# Reading One Face of a PIN-like Protein Through Its Binder

Let's begin with the surface. The target is a DUF5615 family PIN-like protein from Verrucomicrobiota, and the binder covers a patch built from a helix, neighboring strands and the loops beside them. Its middle is greasy, with an aromatic side chain at its heart, while its rim is polar and partly charged. The binder is a 70-residue minibinder. Everything said here about structure and binding was computed, not measured in a laboratory.

Target sequence: MNLIIDENLPPRWCDYLAPLGITASHWRDVGKSGDADDTIFDYACEHEAVIVTQDLDFTRILALRGTRLPSVIQLRVSAPVPELVGPFLLQILENHRTQLMAGCLISLEPNRHRLRLLPLH

Starting binder sequence: NEELAELFRENWALAPSFVDSKVEQEGTAEAERAKARFEREMEELRREFERTGDPAALLRVHRIFADFLQ

The predicted pose of the binder on its target:
Amino acid sequence: MNLIIDENLPPRWCDYLAPLGITASHWRDVGKSGDADDTIFDYACEHEAVIVTQDLDFTRILALRGTRLPSVIQLRVSAPVPELVGPFLLQILENHRTQLMAGCLISLEPNRHRLRLLPLH
Amino acid sequence: NEELAELFRENWALAPSFVDSKVEQEGTAEAERAKARFEREMEELRREFERTGDPAALLRVHRIFADFLQ
């Protein structure tokens, strides 16, 4: 399972995940700064990667395209940094590995986390 | 400061949601006892944070959560 870290998230997510055996690429290292969300989405489809983002726009793209992949994890918290929410991202990856491989949208919010199977209706 | 207090409250609220999910999945008396211990430790941490204001308390939420997972 490979992760694509959206450009608006700290690149040090990759440094946090690599020692834990989780492969992640930050968008600045695979694409260009300012690329449209659709470009990131297409890349993740092609490479069977899971998108990690703070952006709500990927929910819109998932709904409009009606696809089962890629899976998206939304970090909708005040500070989406490894020092604060790293353990919760790890639990998402461990507990929902099967759903993430098959297609889901997971949202980490201030008071809860939610999972929705893809495609969105 | 208010930013640090908000981050603490956020992490404080997030860990229980994962604990509740795991207890619901397992449905065992052992899971319920682990949850009760987790809640006691979180309340002790809350009282300590209110007394000291120390933002390092955020990292202790992670330790309490890790202990629950074991």
């Amino acid at each position: 399972m490979n992760l694509i870290i959206d450009e608006n998230l700290p690149p040090r997510w990759c440094d946090y995940l690599a020692p834990l055996g989780i492969t992640a690429s930050h968008w600045r290292d695979v694409g260009k700064s300012g690329d449209a969300d659709d470009t990131i989405f297409d890349y993740a489809c092609e490479h069977e990667a899971v998108i990690v983002t703070q952006d709500l726009d990927f929910t819109r793209i998932l709904a409009l395209r009606g696809t089962r992949l890629p899976s998206v994890i939304q970090l909708r918290v005040s500070a989406p940094v490894p020092e604060l929410v790293g353990p919760f991202l790890l639990q998402i990856l461990e507990n929902h590995r099967t759903q993430l491989m098959a297609g889901c949208l997971i949202s980490l919010e201030p008071n809860r986390h939610r999972l929705r199977l893809l495609p969105l209706h | 400061n208010e930013e640090l207090a908000e981050l603490f409250r956020e992490n404080w609220a997030l860990a229980p949601s994962f604990v509740d999910s795991k207890v619901e999945q397992e449905g065992t008396a052992e899971a319920e006892r682990a949850k009760a211990r987790f809640e006691r430790e979180m309340e002790e941490l809350r009282r300590e944070f209110e007394r000291t204001g120390d933002p390092a308390a955020l990292l202790r939420v992670h330790r309490i959560f890790a202990d629950f997972l074991q």

In the starting model, the binder's first and third helices made the contacts. On helix 1, L7 packed on the target's L84, while L14 and F18 covered F88 and L108. E10 hydrogen-bonded to S78, and S17 to H113. On helix 3, L58, H62, F65 and L69 lay along the target's L84, P87, F88 and Q91. Each variant below changed the current lead, which at first was this starting design.

## 1. F to M at position 18

Binder F18, on helix 1, packed on the target's F88, Q91, I92, L108 and H113. The mutation kept a greasy side chain but removed the ring. The result was a large predicted loss, and the starting design stayed the lead. The model gave no dependable placement for M18, so there were no new contacts to read. A flexible chain probably replaced the flat ring poorly.

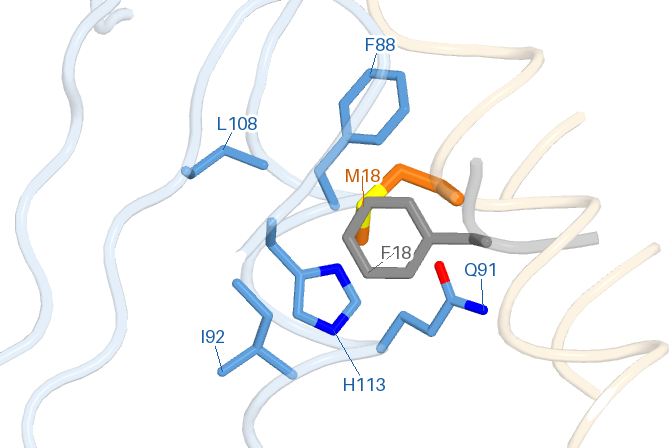
Close-up of F to M at position 18, with the old side chain in gray, the new one in orange and target residues F88, Q91, I92, L108 and H113 in blue. Throughout, dashed lines are the polar contacts of just the one model drawn; a bond that most other predictions lack is treated as absent in the text.

## 2. S to Y at position 21

One turn further along helix 1, S21 made only slight contact with the target's H113. The mutation swapped a small polar residue for a large aromatic one. This variant outperformed the lead in silico and took its place, so Y21 was carried forward. Y21 packed on N95 and H96, and the neighboring K22 gained a salt bridge with E94 and a hydrogen bond to N95. The larger side chain likely helped by reaching surface that serine could not.

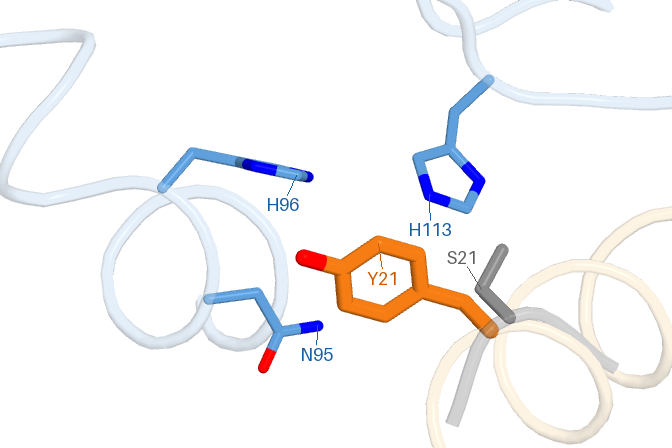
Close-up of S to Y at position 21, with target residues N95, H96 and H113.

## 3. L to F at position 7

L7 sat near the start of helix 1 and packed on the target's L84. The mutation put an aromatic ring where a branched chain had been. It underperformed the Y21 lead in silico by a wide margin, and L7 stayed. No trustworthy pose came back for F7. The ring may simply have been too bulky for this spot.

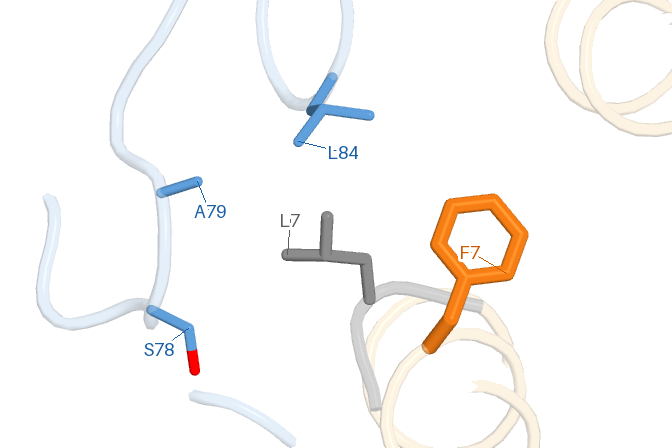
Close-up of L to F at position 7, laid onto the earlier design's pose, with target residues S78, A79 and L84.

## 4. F to R at position 18

Back to F18, still against F88, Q91, I92, L108 and H113. This time the mutation brought in a long, positively charged side chain. The predicted loss was again large, and the lead was unchanged. The model could not settle on a pose. A charge is costly to bury against greasy residues such as I92 and L108, which is the likely reason.

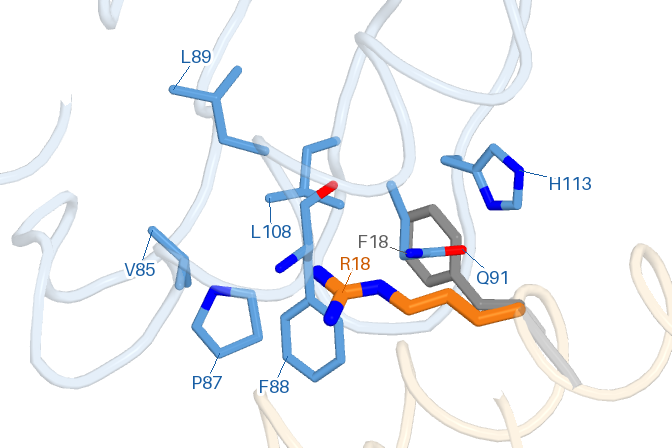
Close-up of F to R at position 18, laid onto the earlier design's pose, with target residues V85, P87, F88, L89, Q91, L108 and H113.

## 5. F to Y at position 18

The same phenylalanine, with the same five neighbors, was now exchanged for its closest aromatic relative. Tyrosine keeps the ring and adds one hydroxyl. Even so, the model forecast a large loss, and F18 remained in the lead. Once more the binding pose was uncertain. The extra polar group was perhaps poorly suited to a mostly greasy contact.

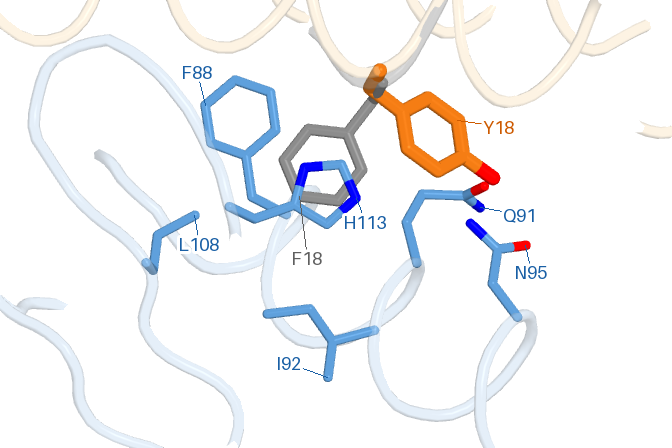
Close-up of F to Y at position 18, laid onto the earlier design's pose, with target residues F88, Q91, I92, N95, L108 and H113.

## 6. A to H at position 13

A13, on helix 1, packed on the target's N111, a loop residue. The mutation replaced a tiny side chain with a polar ring. In silico, the variant fell far behind the current lead, which kept A13. H13 had no reliable placement. Its rigid ring may have been awkward to fit beside the loop.

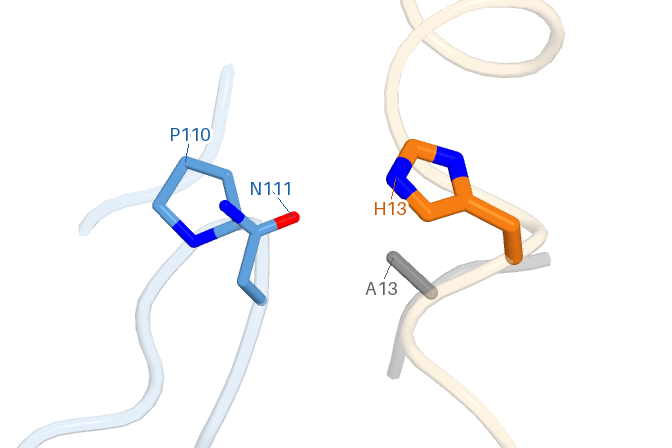
Close-up of A to H at position 13, laid onto the earlier design's pose, with target residues P110 and N111.

## 7. F to L at position 18

F18 still packed on F88, Q91, I92, L108 and H113 when leucine was tried, a side chain that is greasy but smaller and without a ring. A large predicted loss followed, and the lead held. The modelled interface was too uncertain to interpret. As with methionine, the missing aromatic ring is the plausible culprit.

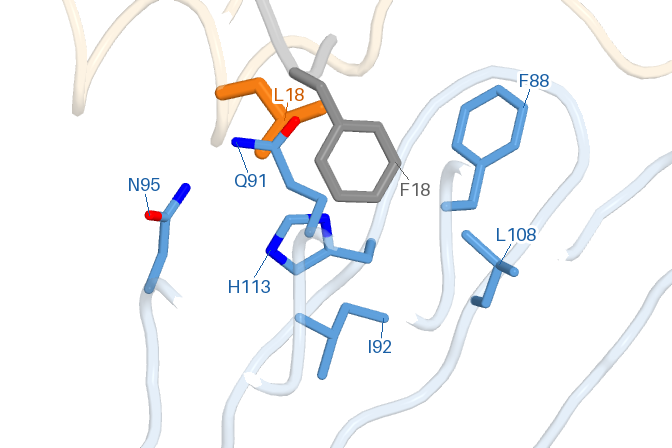
Close-up of F to L at position 18, with target residues F88, Q91, I92, N95, L108 and H113.

## 8. L to K at position 14

L14 sat one turn before F18 and packed on the target's F88, L108, P110 and R112. The mutation exchanged a greasy side chain for a positive one. It did far worse than the lead by prediction, so L14 stayed. The model offered no secure pose for K14. Placing a positive charge near greasy F88 and positively charged R112 was probably unfavorable.

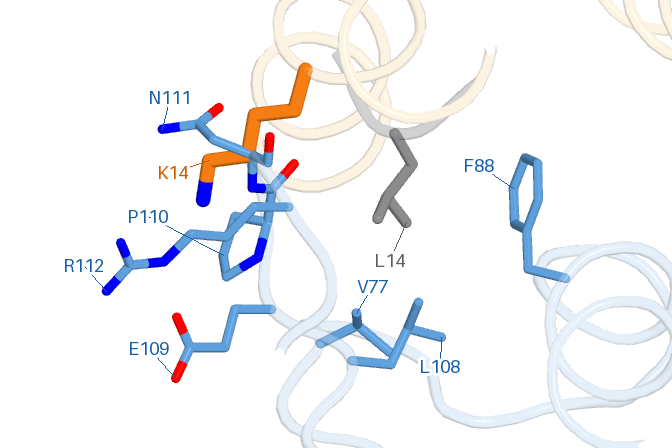
Close-up of L to K at position 14, laid onto the earlier design's pose, with target residues V77, F88, L108, E109, P110, N111 and R112.

## 9. S to W at position 17

S17 packed on the target's R112 and hydrogen-bonded to H113. The mutation introduced the largest of the natural side chains. The outcome was a steep predicted loss, with the lead unchanged. W17 could not be placed with confidence. Its bulk likely did not suit a site where a small polar residue had been bonding.

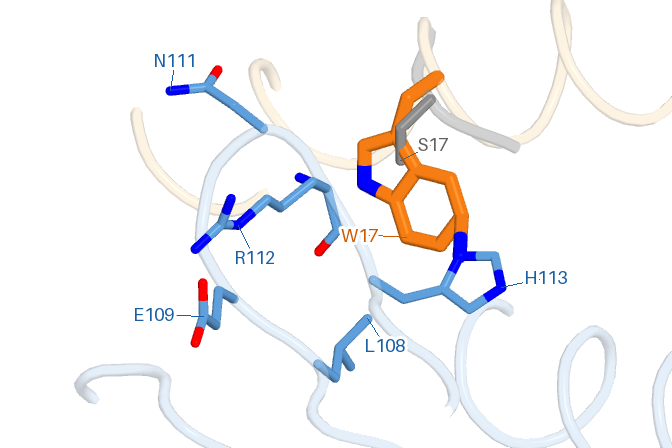
Close-up of S to W at position 17, with target residues L108, E109, N111, R112 and H113.

## 10. F to T at position 18

Threonine, small and partly polar, was next at position 18, in place of the ring that packed on F88, Q91, I92, L108 and H113. The variant underperformed heavily in silico, and F18 stayed put. Its pose was not dependable either. Threonine probably filled too little of the space and offered too little greasy surface.

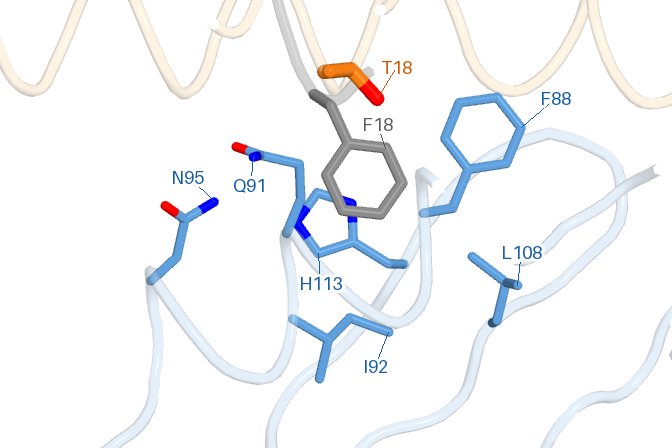
Close-up of F to T at position 18, laid onto the earlier design's pose, with target residues F88, Q91, I92, N95, L108 and H113.

## 11. Y to N at position 21

Y21, carried in the lead since the second variant, packed on the target's N95 and H96. The mutation put a small polar side chain there. This brought a clear predicted loss, though not among the largest, and Y21 was kept. N21 only grazed H96 and H113, and K22 lost both its salt bridge with E94 and its hydrogen bond to N95. The shorter side chain likely gave up useful contact area.

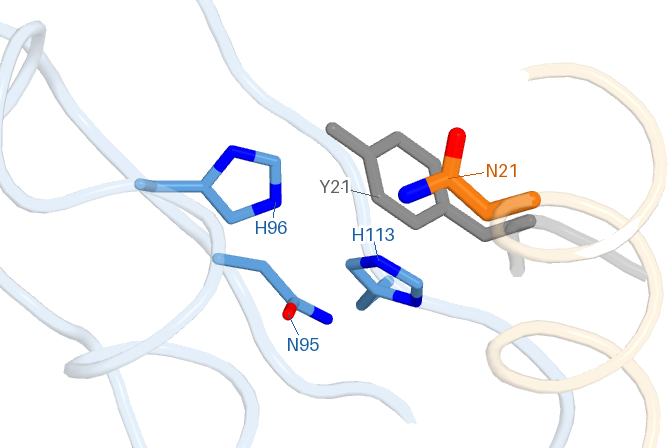
Close-up of Y to N at position 21, with target residues N95, H96 and H113.

## 12. A to Q at position 13

A13 packed on the target's N111, and the mutation gave it a longer, flexible, polar side chain. The prediction was a gain, and the new lead carried Q13 together with Y21. Yet Q13 packed on N111, just as alanine had. The listed contacts therefore do not explain the improvement.

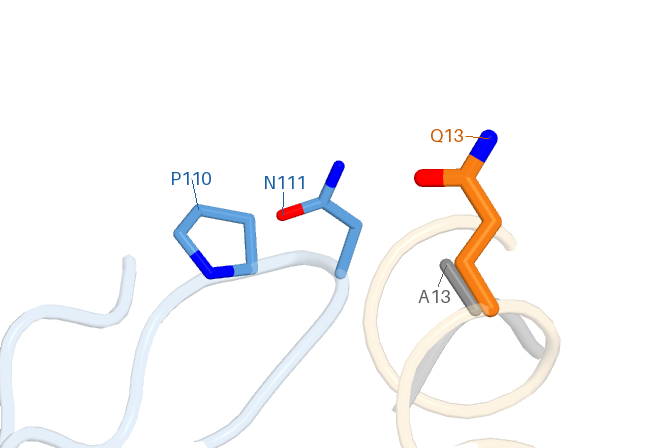
Close-up of A to Q at position 13, with target residues P110 and N111.

## 13. K to L at position 22

K22 formed a salt bridge with the target's E94 and a hydrogen bond to N95. The mutation kept some length but removed the charge. It produced a large predicted loss, and K22 stayed in the lead. L22 merely brushed N95. Elsewhere, Q13 and L14 shifted toward P110, leaving N111 and R112 respectively, and S17 lost its hydrogen bond to H113. Losing the charge pairing with E94 is a likely contributor.

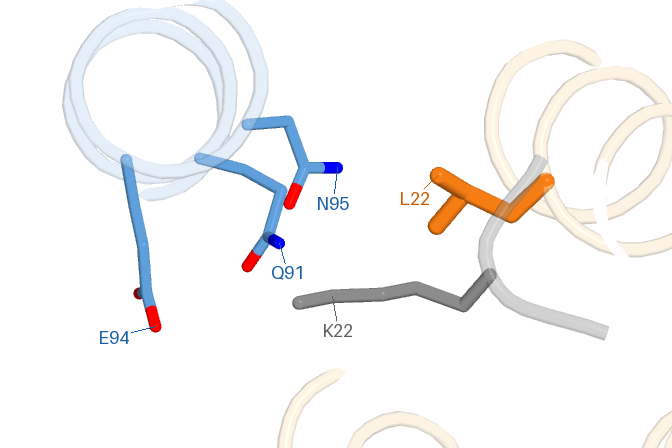
Close-up of K to L at position 22, with target residues Q91, E94 and N95.

## 14. E to Y at position 10

E10 packed on the target's S78 and P110, and its side chain hydrogen-bonded to S78, both to the side chain and to the backbone. The mutation replaced a negative charge with an aromatic ring. The variant trailed the lead badly in silico, and E10 was retained. Y10 gave no clear pose. Tyrosine probably could not replace the carboxylate's bonding.

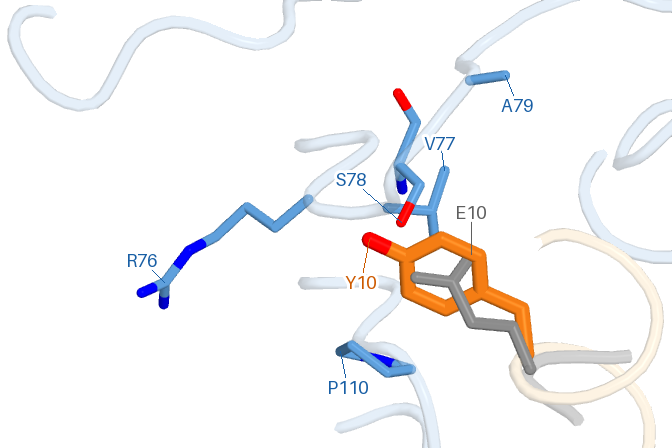
Close-up of E to Y at position 10, laid onto the earlier design's pose, with target residues R76, V77, S78, A79 and P110.

## 15. F to L at position 18

Leucine returned to position 18, now in a lead that also carried Q13. F18's neighbors were the same: F88, Q91, I92, L108 and H113. The predicted loss was large again, and the lead did not change. As before, the pose was unsettled. The added Q13 did not make up for what was probably the missing ring.

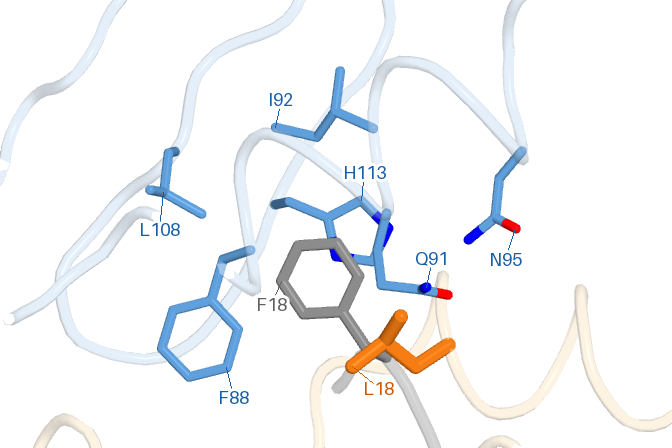
Close-up of F to L at position 18, laid onto the earlier design's pose, with target residues F88, Q91, I92, N95, L108 and H113.

## 16. L to Y at position 14

L14 now packed on the target's F88, L108 and R112. The mutation added both a ring and a hydroxyl. Computed binding dropped sharply, and L14 remained. Y14 found no firm position in the model. The larger, more polar side chain probably fitted this greasy contact poorly.

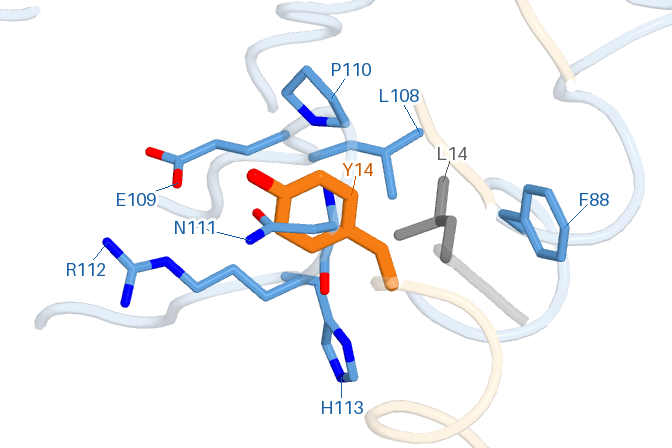
Close-up of L to Y at position 14, laid onto the earlier design's pose, with target residues F88, L108, E109, P110, N111, R112 and H113.

## 17. N to L at position 11

N11, on helix 1, had only faint contact with the target's L84 and F88. The mutation replaced a polar side chain with a greasy one. The model predicted a gain, and L11 joined Q13 and Y21 in the lead. L11 packed on L84, as did L58 from helix 3, while H62 moved its packing from L84 to F88. Greasy against greasy is the likely benefit.

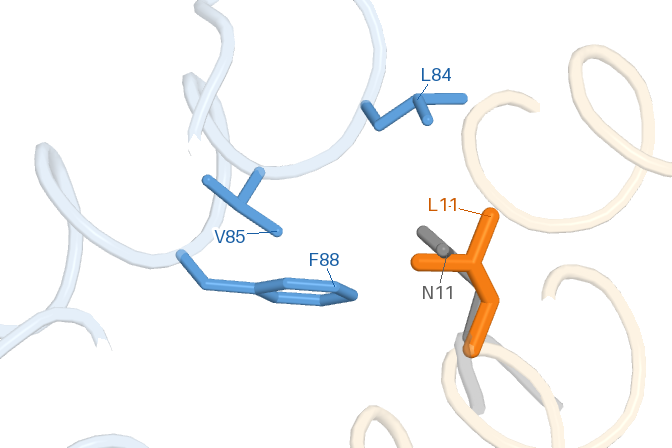
Close-up of N to L at position 11, with target residues L84, V85 and F88.

## 18. L to M at position 14

L14 still packed on F88, L108 and R112 when methionine, greasy but unbranched, took its place. The variant was predicted to be far worse, leaving the lead as it was. This time there were contacts to read. M14 packed on V77, F88, L108 and P110, and its backbone hydrogen-bonded to that of P110. Y21 gained contacts with Q91 and H96, but A15 left F88, and S17 and K22 lost their hydrogen bonds to H113 and N95. Those losses may have outweighed the gains.

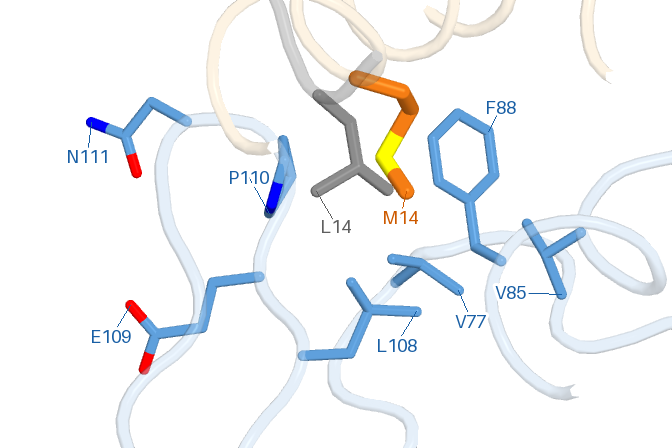
Close-up of L to M at position 14, with target residues V77, V85, F88, L108, E109, P110 and N111.

## The overall best

The best design was the lead from the seventeenth variant, with L11, Q13 and Y21. It was predicted to be far better than the starting design, with a confidently modelled interface.

Final binder sequence: NEELAELFRELWQLAPSFVDYKVEQEGTAEAERAKARFEREMEELRREFERTGDPAALLRVHRIFADFLQ

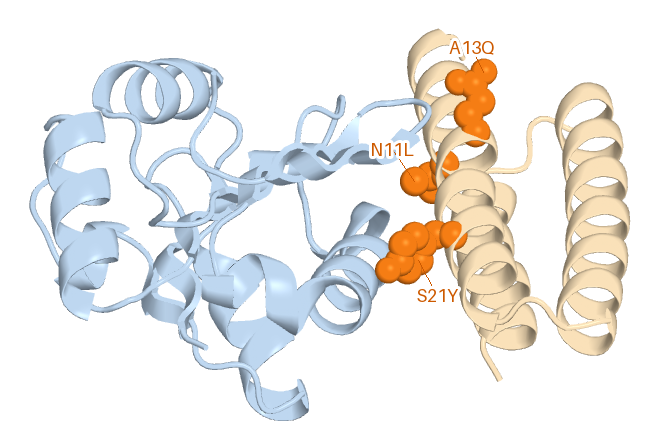
The whole final complex, with the target in pale blue, the binder in pale orange and the side chains that differ from the start as orange spheres.

## What this target wants from a binder

The predictions favor a greasy core on helix 1. Position 18 wants phenylalanine itself against F88, I92 and L108: methionine, leucine, threonine, arginine and tyrosine were all predicted to be much worse. Position 14 wants leucine, since lysine, tyrosine and even methionine fell well behind. Near L84, leucine is favored at position 7 over phenylalanine, and at position 11 over asparagine.

Around that core, the predictions favor polar partners matched to the rim. Glutamate at position 10 suits S78, a small serine at 17 suits H113, and lysine at 22 suits E94. Tyrosine at 21 did better than either serine or asparagine beside N95 and H96, though K22's contacts came and went with it, so the two effects cannot be separated. At position 13, glutamine was favored over alanine and histidine was not, for reasons the contacts leave open.

What to avoid, by these predictions, is charge or added polarity in the greasy center, large rings at positions 7 and 17, and loss of the charge at 10 or 22. Helix 3 also touches the target, through L58, H62, F65 and L69, but no mutation tested it, so its preferences remain unknown.